# Shaping a nanobody against a LuxR family regulator

The target was a LuxR family transcriptional regulator from a Betaproteobacteria bacterium, possibly just one domain of it. The binder was a nanobody, numbered here sequentially along its chain rather than by an antibody scheme.

Target sequence: MLRRRPQPEAHRRSRRASETETLNAFAATRGLTPAEMGVLTLLLDGKTPKEIAATRGVAISTVRTQLKRLFAKTGTRRQADLVRWALGGS

Starting nanobody: QVQLVESGGGLVQAGDSLRLSCAASGRDFSLYTMGWFRQAPGKERERVASIGGFSGSTDYADSVKGRFTISRDNAKRTLYLQMNTLKPEDTAVYYCAASDYFGNSYWGQGTQVTVSS

This is the structural model for those sequences.
């Protein structure tokens, strides 16, 4: 239980959601596959497409295809936009 | 911003184990890639291990693979480094670090680990 003064604009529900839970909810609304989700989470941790390919044990062309699908499903055109979308859409 | 405080360092003998902890302040802990770095006297700071906030993916320096384990507990906002089979070469100041996607980095003040032969 939080011990502080009530705030007129407090959003109690948002304070309880983890960043991971928020990302999972966004991913579900856009139909991301587990593979696309795996790419996205590594991208959010700051890995390059080459590093993502190495970490996942796949060809870089596979990662680039998955990125294209991520762009299409999220309505973004650039990696920076995809990251902003994933970090809460704000 | 995040503030990082390391603990758990000390003087141990070769072959011993030691666990370092890094307490993070703030509620954005899950957003950071976290890592441990070390610097021995007269040497450059080197990465020891890292762990992703979103992916949980880990990376290790070759010199510590199989001996050290990085982990994190997002509920406790704590990063750990379990160091097994310590060697005198592991003697260094160990630093906790956090970085976000946009290149911002945050560092603790360090904790000394000394491994006697």
């Amino acid at each position: 239980m939080l011990r502080r003064r009530p705030q007129p604009e407090a959003h109690r529900r948002s304070r309880r959601a983890s960043e991971t839970e928020t990302l999972n909810a966004f991913a579900a609304t856009r139909g991301l596959t587990p593979a696309e989700m795996g790419v996205l989470t590594l991208l959010l941790d700051g890995k390059t497409p080459k590093e993502i390919a190495a970490t996942r044990g796949v060809a870089i062309s596979t990662v680039r295809t998955q990125l294209k699908r991520l762009f299409a499903k999220t309505g973004t055109r650039r990696q920076a936009d995809l990251v902003r979308w994933a970090l809460g859409g704000s | 911003q995040v503030q990082l405080v390391e603990s758990g360092g000390g003087l141990v003998q070769a072959g011993d184990s030691l666990r370092l902890s890094c307490a993070a302040s703030g509620r954005d802990f899950s957003l950071y890639t976290m890592g441990w770095f070390r610097q021995a006297p007269g040497k450059e700071r080197e990465r020891v291990a890292s762990i992703g906030g979103f992916s949980g993916s880990t990376d290790y320096a070759d010199s510590v693979k199989g001996r050290f384990t990085i982990s994190r507990d997002n509920a406790k906002r704590t990063l750990y480094l379990q160091m097994n089979t310590l060697k005198p070469e592991d003697t260094a100041v160990y630093y906790c670090a956090a970085s976000d996607y946009f290149g911002n980095s945050y560092w603790g003040q360090g904790t000394q680990v000394t491994v006697s032969s």

The site was mostly helical. On the target, acidic Glu19 and Asp45 accompanied a hydrophobic surface including Leu23, Leu42, Leu43, Leu44, Val83 and Leu87, with Gly46 and Lys47 in a loop. The starting nanobody approached it with its three binding loops: CDR1 near Glu19, CDR2 at Asp45 and the leucines, and CDR3 at Gly46 and Val83.

All structures and outcomes here were computed, and none was tested by experiment. Each design added mutations to the best design so far and was compared with it.

## Design 1

Ser30→Ala in CDR1 and Gly52→Phe in CDR2 were predicted to destabilize the complex severely. The original residues had only grazed the target's Glu19 and Asp45, respectively. The variant had no reliable pose, so its contacts were unknown, though a ring may not have fitted where glycine sat. Neither mutation was kept.

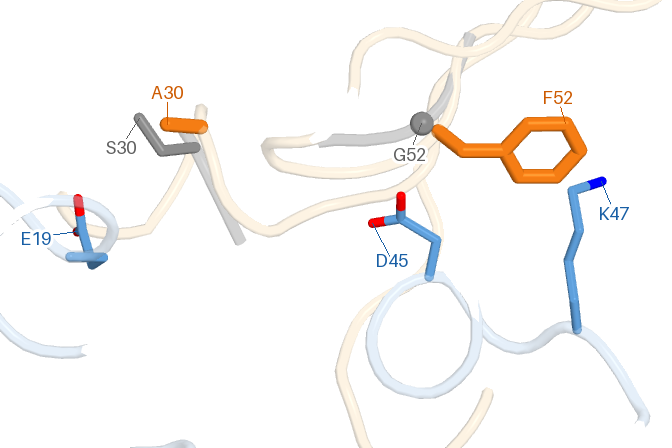
Gly52→Phe and Ser30→Ala laid onto the earlier pose near target Glu19, Asp45 and Lys47, with old side chains gray, new ones orange and target residues blue. These views use one predicted model apiece and draw its polar contacts as dashes; the text follows the consensus of the predictions, so the two can differ.

## Design 2

Leu31→Arg in CDR1 and Phe54→Trp in CDR2 gave a better predicted binder. Arginine retained leucine's packing against the target's Glu19 and added a salt bridge. Tryptophan covered the same target residues as phenylalanine (Leu23, Thr41, Leu44, Asp45 and Leu87) and also reached Glu19, as the pose shifted. Opposite charges and a broader ring could each have helped. This became the best design so far.

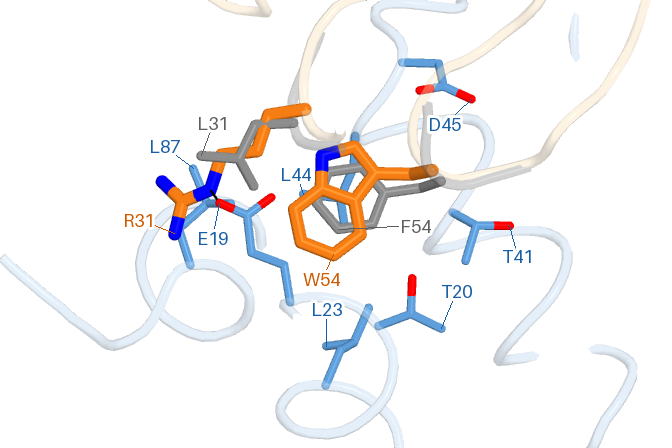
Phe54→Trp and Leu31→Arg beside target Glu19, Leu23, Leu44 and Leu87.

## Design 3

Arg31→Leu, paired with Asp100→Asn in CDR3, was favored by the calculation. The salt bridge to the target's Glu19 disappeared, the binder's Tyr101 left target Gly46, and position 100 had no lasting contact before or after. The contacts did not explain the gain, although shedding a negative charge may have suited this acidic site. Both mutations were carried forward.

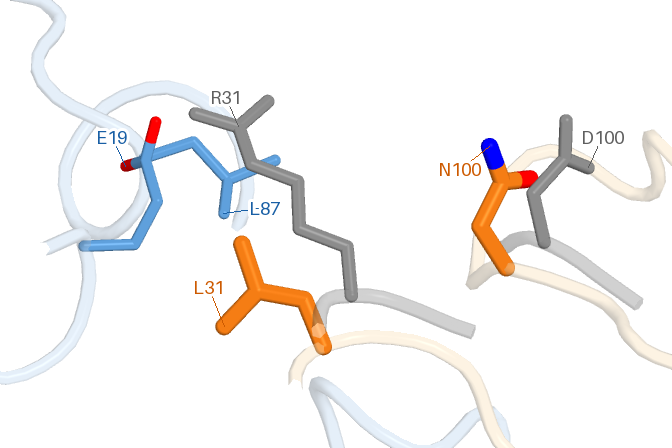
Arg31→Leu and Asp100→Asn, shown with target Glu19 and Leu87.

## Design 4

Ser30→Arg and Thr33→Ser, both in CDR1, were computed to be strongly unfavorable. Arg30 found no steady partner. Ser33 kept threonine's hydrogen bond to the backbone of target Asp45 and added one to its side chain. However, the pose moved and the binder's Asp59 lost its salt bridge to target Lys47, which may have outweighed that addition. The pair was discarded.

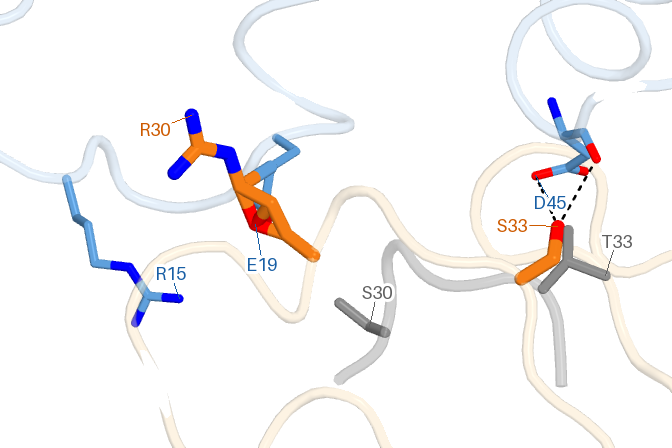
Thr33→Ser and Ser30→Arg with target Arg15, Glu19 and Asp45.

## Design 5

For Asp59→Glu in CDR2 and Tyr101→His in CDR3, the predicted effect was negative. Glu59 preserved the salt bridge to target Lys47 and gained a hydrogen bond to Thr55. His101 still touched target Val83 but exchanged packing on Leu43 for a hydrogen bond to its backbone. The pose shifted, and the binder's Trp54 lost target Glu19. The new polar contacts apparently did not repay the lost packing, and Design 3 remained the best so far.

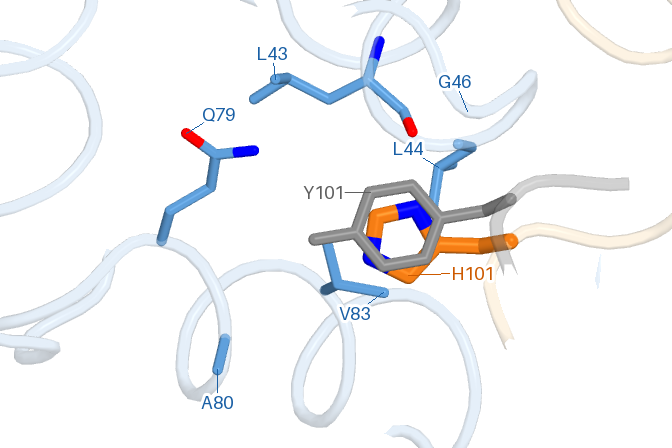
Tyr101→His beside target Leu43 and Val83.

## Design 6

Ser30→Arg and Leu31→Arg, with Ser57→Phe in CDR2, made a poorer predicted binder. Arg30 hydrogen-bonded to target Thr20, while Arg31 restored the Glu19 salt bridge and reached Leu87. Phe57 rested on target Lys47 and Thr55, which serine had only brushed. In CDR3, Tyr101 gained target Ala80, but Phe102 lost Leu87. These mostly added contacts did not readily explain the outcome, and the design was set aside.

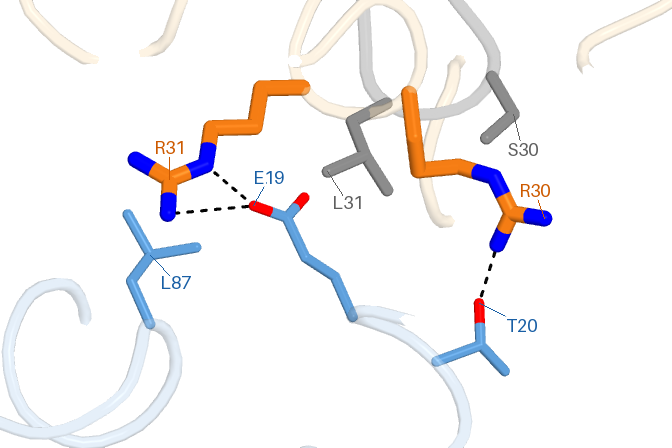
Leu31→Arg and Ser30→Arg near target Glu19, Thr20 and Leu87.

## Design 7

Leu31→Arg, Gly53→Ala and Ser57→Phe were together predicted to stabilize the complex. Arg31 formed the salt bridge with target Glu19, packed against Leu87 and hydrogen-bonded to its backbone. Ala53 retained glycine's backbone hydrogen bond to target Asp45, and Phe57 again lay on Lys47 and Thr55. The binder's Tyr101 gained target Ala80, while Trp54 lost its packing on Asp45.

Compared with Design 6, this one had Ser30 and Ala53 instead of Arg30 and Gly53. Either Arg30 had been costly or alanine helped, perhaps by stiffening CDR2, or both. This became the best design so far.

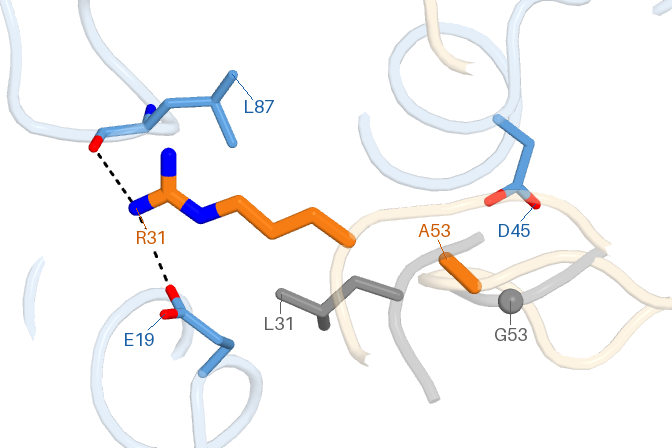
Leu31→Arg and Gly53→Ala with target Glu19, Asp45 and Leu87.

## Design 8

The calculation favored Asp28→Ser and Thr33→Ser in CDR1. Asp28 had sat close to the like-charged target Glu19, so a neutral serine plausibly relieved repulsion without making a contact itself. Ser33 kept the hydrogen bond to the backbone of target Asp45, and the binder's Trp54 packed on Asp45 again. Ser33 was evidently acceptable here, despite its presence in Design 4. Both mutations were kept in the new best design so far.

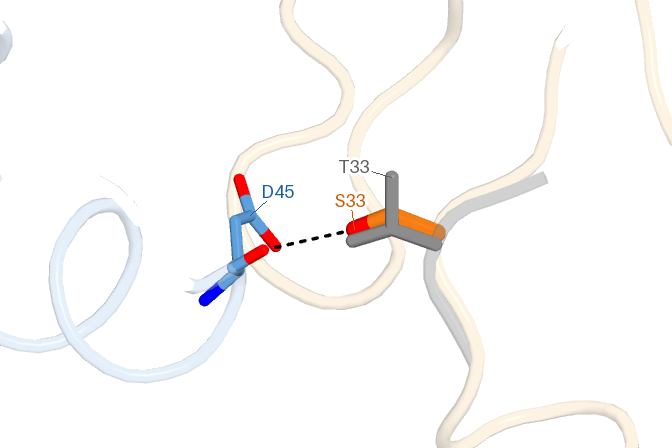
Thr33→Ser beside target Asp45.

## Design 9

Ser33→Lys with Gly52→Asn was heavily disfavored by the calculation. Despite its complementary charge, lysine made no steady contact, and the hydrogen bond to the backbone of target Asp45 was lost. Asn52 pressed against Asp45 and the binder's Tyr101 gained target Leu44, but Ser55 lost target Thr41 and Leu42, and Phe57 lost Thr55. Extra bulk may have pried CDR2 away. Neither mutation was retained.

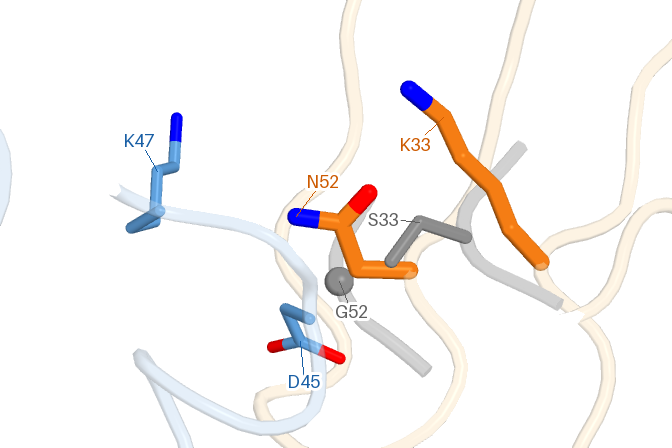
Gly52→Asn and Ser33→Lys near target Asp45 and Lys47.

## Design 10

Ser55→Gln in CDR2 and Tyr101→Glu produced a far poorer predicted binder, with no dependable pose. Ser55 had nestled against target Thr41 and Leu42, hydrogen-bonding to Asp45 through both backbone and side chain. Tyr101 had covered target Leu43, Ala80 and Val83. Glutamine may have been too long for the first spot and glutamate too polar for the second. Both were dropped.

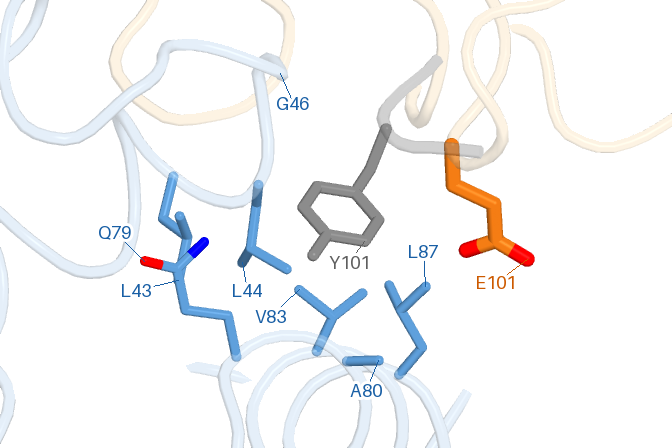
Tyr101→Glu laid onto the earlier pose near target Leu43, Ala80 and Val83.

## Design 11

Ser30→Ala and Ala53→Phe had a negative predicted effect. Position 30 still only skimmed target Glu19. Phe53 kept the backbone hydrogen bond to target Asp45 and packed on Glu19, and the binder's Ser33 gained a hydrogen bond to Asp45. However, Phe102 lost target Leu87, a hydrophobic contact possibly worth more than those additions. Design 8 stayed in place.

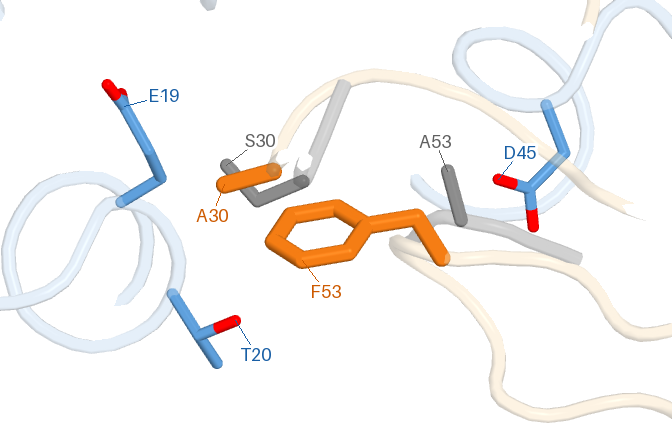
Ala53→Phe and Ser30→Ala with target Glu19, Thr20 and Asp45.

## Design 12

Ser33→Arg and Tyr101→Ile were predicted to destabilize the complex markedly. Arg33 kept the hydrogen bond to the backbone of target Asp45 and packed against that residue, but formed no salt bridge. Ile101 held target Val83 while trading Leu43 and Ala80 for Leu44. The binder's Phe57 gained target Lys47, but Phe102 lost Val83. A branched aliphatic side chain seemed a poor substitute for a flat ring, though Arg33 may have shared the cost. The design was not kept.

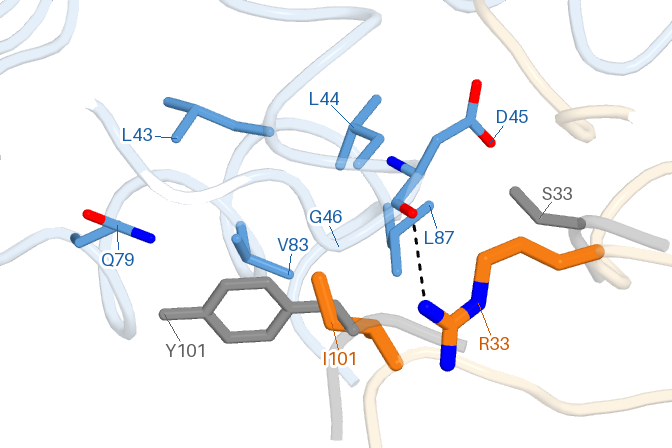
Tyr101→Ile and Ser33→Arg near target Leu43, Leu44, Asp45 and Val83.

## Design 13

Ser55→Asn and Tyr101→Phe were computed to be very unfavorable. Asn55 gained a hydrogen bond to target Thr41 but lost serine's side-chain bond to Asp45, while the binder's Ser33 picked one up. Phe101 retained tyrosine's contacts and added target Gln79. Meanwhile, target Leu87 lost its backbone hydrogen bond from the binder's Arg31 and its packing with Phe102. Even modest substitutions thus appeared to unsettle other parts of the interface, and these were discarded.

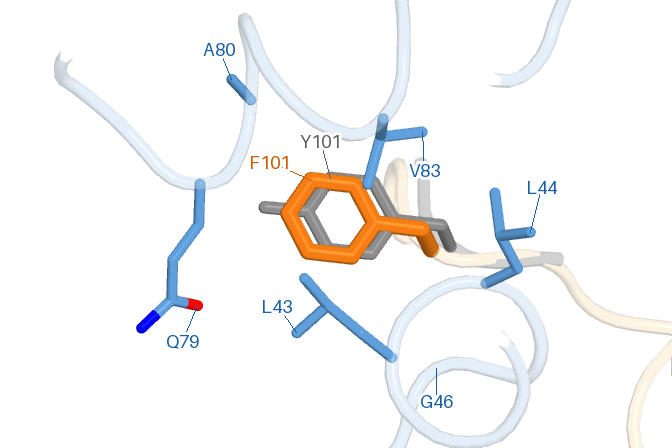
Tyr101→Phe beside target Leu43, Gln79, Ala80 and Val83.

## Design 14

With Arg31→Tyr and Phe102→Ile, the predicted effect was sharply negative. Tyr31 hydrogen-bonded to target Glu19 but gave up the salt bridge and contact with Leu87. Ile102 made no stable contact, whereas phenylalanine had covered target Val83 and Leu87. The binder's Tyr101 gained Leu87 at the expense of Leu43 and Ala80, and Trp54 lost its packing on target Asp45. Thinner coverage of the hydrophobic surface probably contributed. Neither mutation was carried forward.

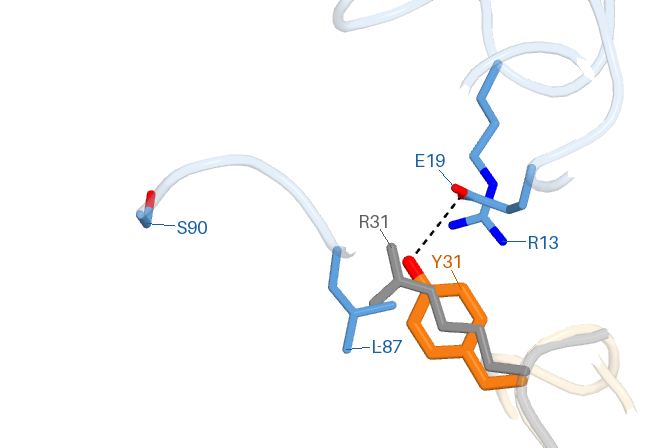
Arg31→Tyr near target Glu19 and Leu87.

## Design 15

Ala53→Ser, Ser55→Thr and Phe102→Ile made a much poorer predicted binder, for which no trustworthy pose emerged. The first two altered residues that had hydrogen-bonded to target Asp45, and the third removed the ring from Val83 and Leu87. Threonine's extra methyl group might have crowded CDR2, but the cause could not be isolated. All three were dropped.

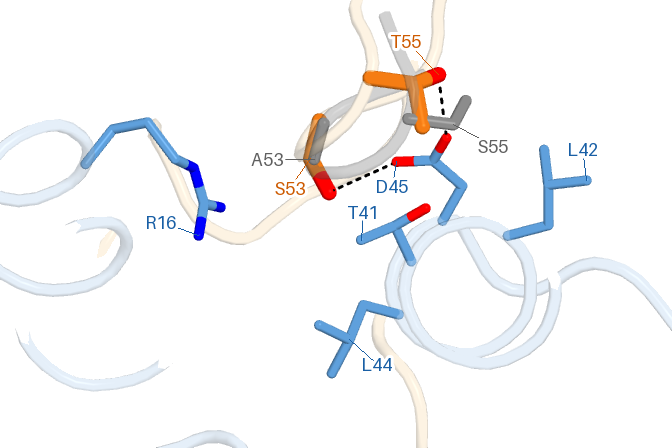
Ser55→Thr and Ala53→Ser with target Thr41, Leu42 and Asp45.

## Design 16

The calculation strongly disfavored Trp54→Phe with Tyr101→Trp. Phe54 kept its backbone hydrogen bond to target Asp45 but no longer packed on that residue, Glu19 or Leu23. Trp101 gained target Gly46 and Gln79 while losing Leu43. A larger ring in CDR3 apparently could not offset a smaller one in CDR2, and may itself have fitted poorly. The best design so far was unchanged.

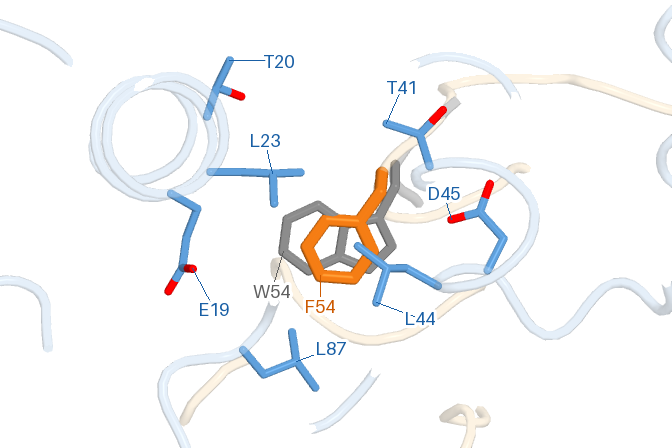
Trp54→Phe among target Glu19, Leu23, Leu44, Asp45 and Leu87.

## Design 17

Tyr101→Phe and Phe102→Ile were computed to be highly unfavorable. Phe101 touched target Gly46 and Val83 but lost Leu43 and Ala80, and Ile102 again found no lasting contact. The binder's Trp54 also stopped packing on target Asp45. Phe101 had covered more in Design 13, suggesting that it relied on its aromatic neighbor. The pair was set aside.

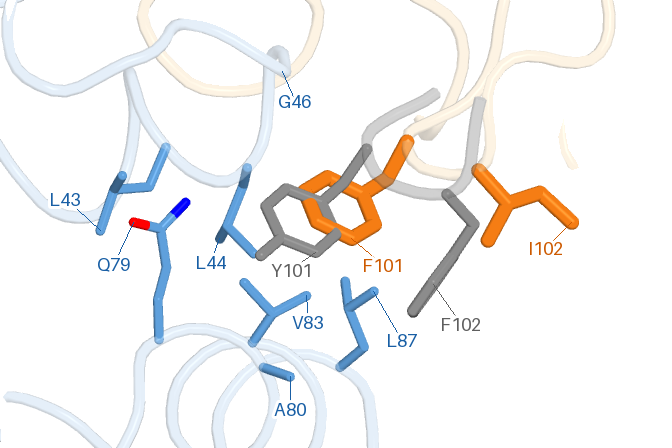
Tyr101→Phe and Phe102→Ile near target Leu43, Ala80, Val83 and Leu87.

## Design 18

Arg31→Leu and Trp54→Phe, both returns to starting residues, were predicted to destabilize the complex greatly. Leu31 only packed on target Glu19, without the salt bridge or any hold on Leu87. Phe54 lost packing on target Glu19 and Asp45, and the binder's Tyr101 lost Leu43 and Ala80. Leucine had been acceptable beside Trp54 in Design 3, so the smaller ring or the changed surroundings probably mattered. Neither reversion was kept.

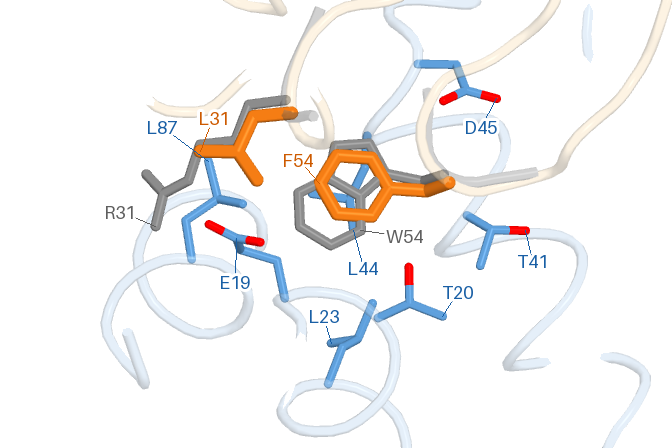
Trp54→Phe and Arg31→Leu with target Glu19, Leu23, Asp45 and Leu87.

## Design 19

Arg31→Trp, Gly52→Lys and Tyr101→Asp gave a far poorer predicted binder, without a credible pose. Together they removed the charged partner of target Glu19, added bulk beside Asp45 and replaced the ring on Leu43, Ala80 and Val83 with an acid. Any of these could have been responsible, and none was retained.

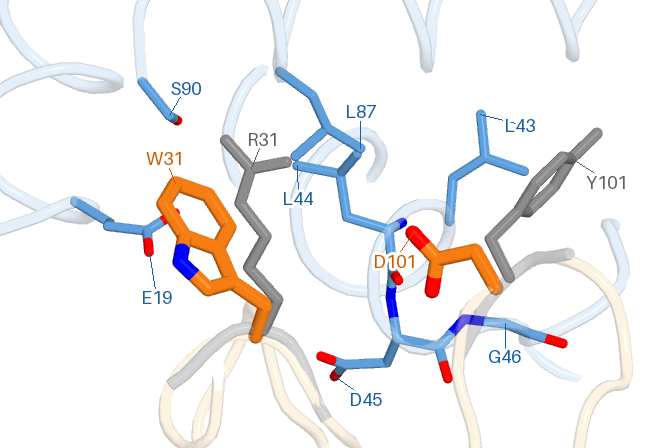
Arg31→Trp and Tyr101→Asp laid onto the earlier pose near target Glu19, Leu43 and Leu87.

## What the target wants from a binder

Design 8 was the best overall, a far better predicted binder than the start, with a confidently modelled interface. It carried Asp28→Ser, Leu31→Arg, Thr33→Ser, Gly53→Ala, Phe54→Trp, Ser57→Phe and Asp100→Asn.

Final nanobody: QVQLVESGGGLVQAGDSLRLSCAASGRSFSRYSMGWFRQAPGKERERVASIGAWSGFTDYADSVKGRFTISRDNAKRTLYLQMNTLKPEDTAVYYCAASNYFGNSYWGQGTQVTVSS

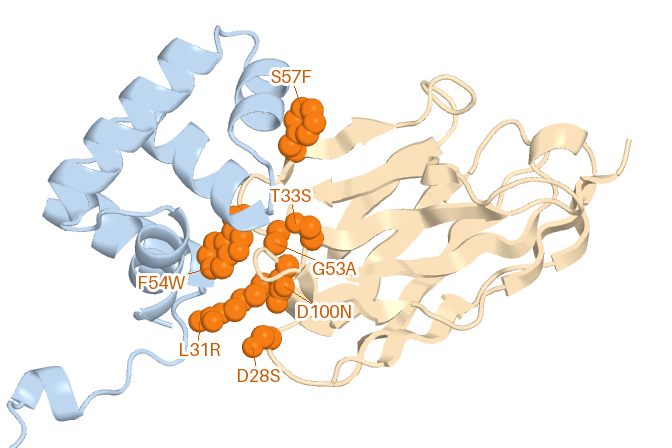
The whole final complex, with the target pale blue, the binder pale orange and side chains that differ from the start as orange spheres.

Because mutations always came in groups, the preferences for individual positions were inferences. Around target Asp45, the predictions favored small binder residues: serines at 33 and 55, glycine at 52 and alanine at 53. Ser33, Ser55 and the backbones of residues 53 and 54 supplied the hydrogen bonds there.

On the hydrophobic surface, the predictions favored aromatic rings. The binder's Trp54 spanned target Leu23, Leu44 and Leu87, Tyr101 covered Leu43, Ala80 and Val83, and Phe102 covered Val83 and Leu87. Phe57 added packing on target Thr55. Near target Glu19, they favored a neutral binder residue at 28 and, in the final setting, Arg31, which also reached Leu87.

The predictions argued against enlarging binder positions 52 or 55, putting long basic side chains at 30 or 33, shrinking Trp54, and replacing Tyr101 or Phe102. An added hydrogen bond was seldom enough when existing packing was lost.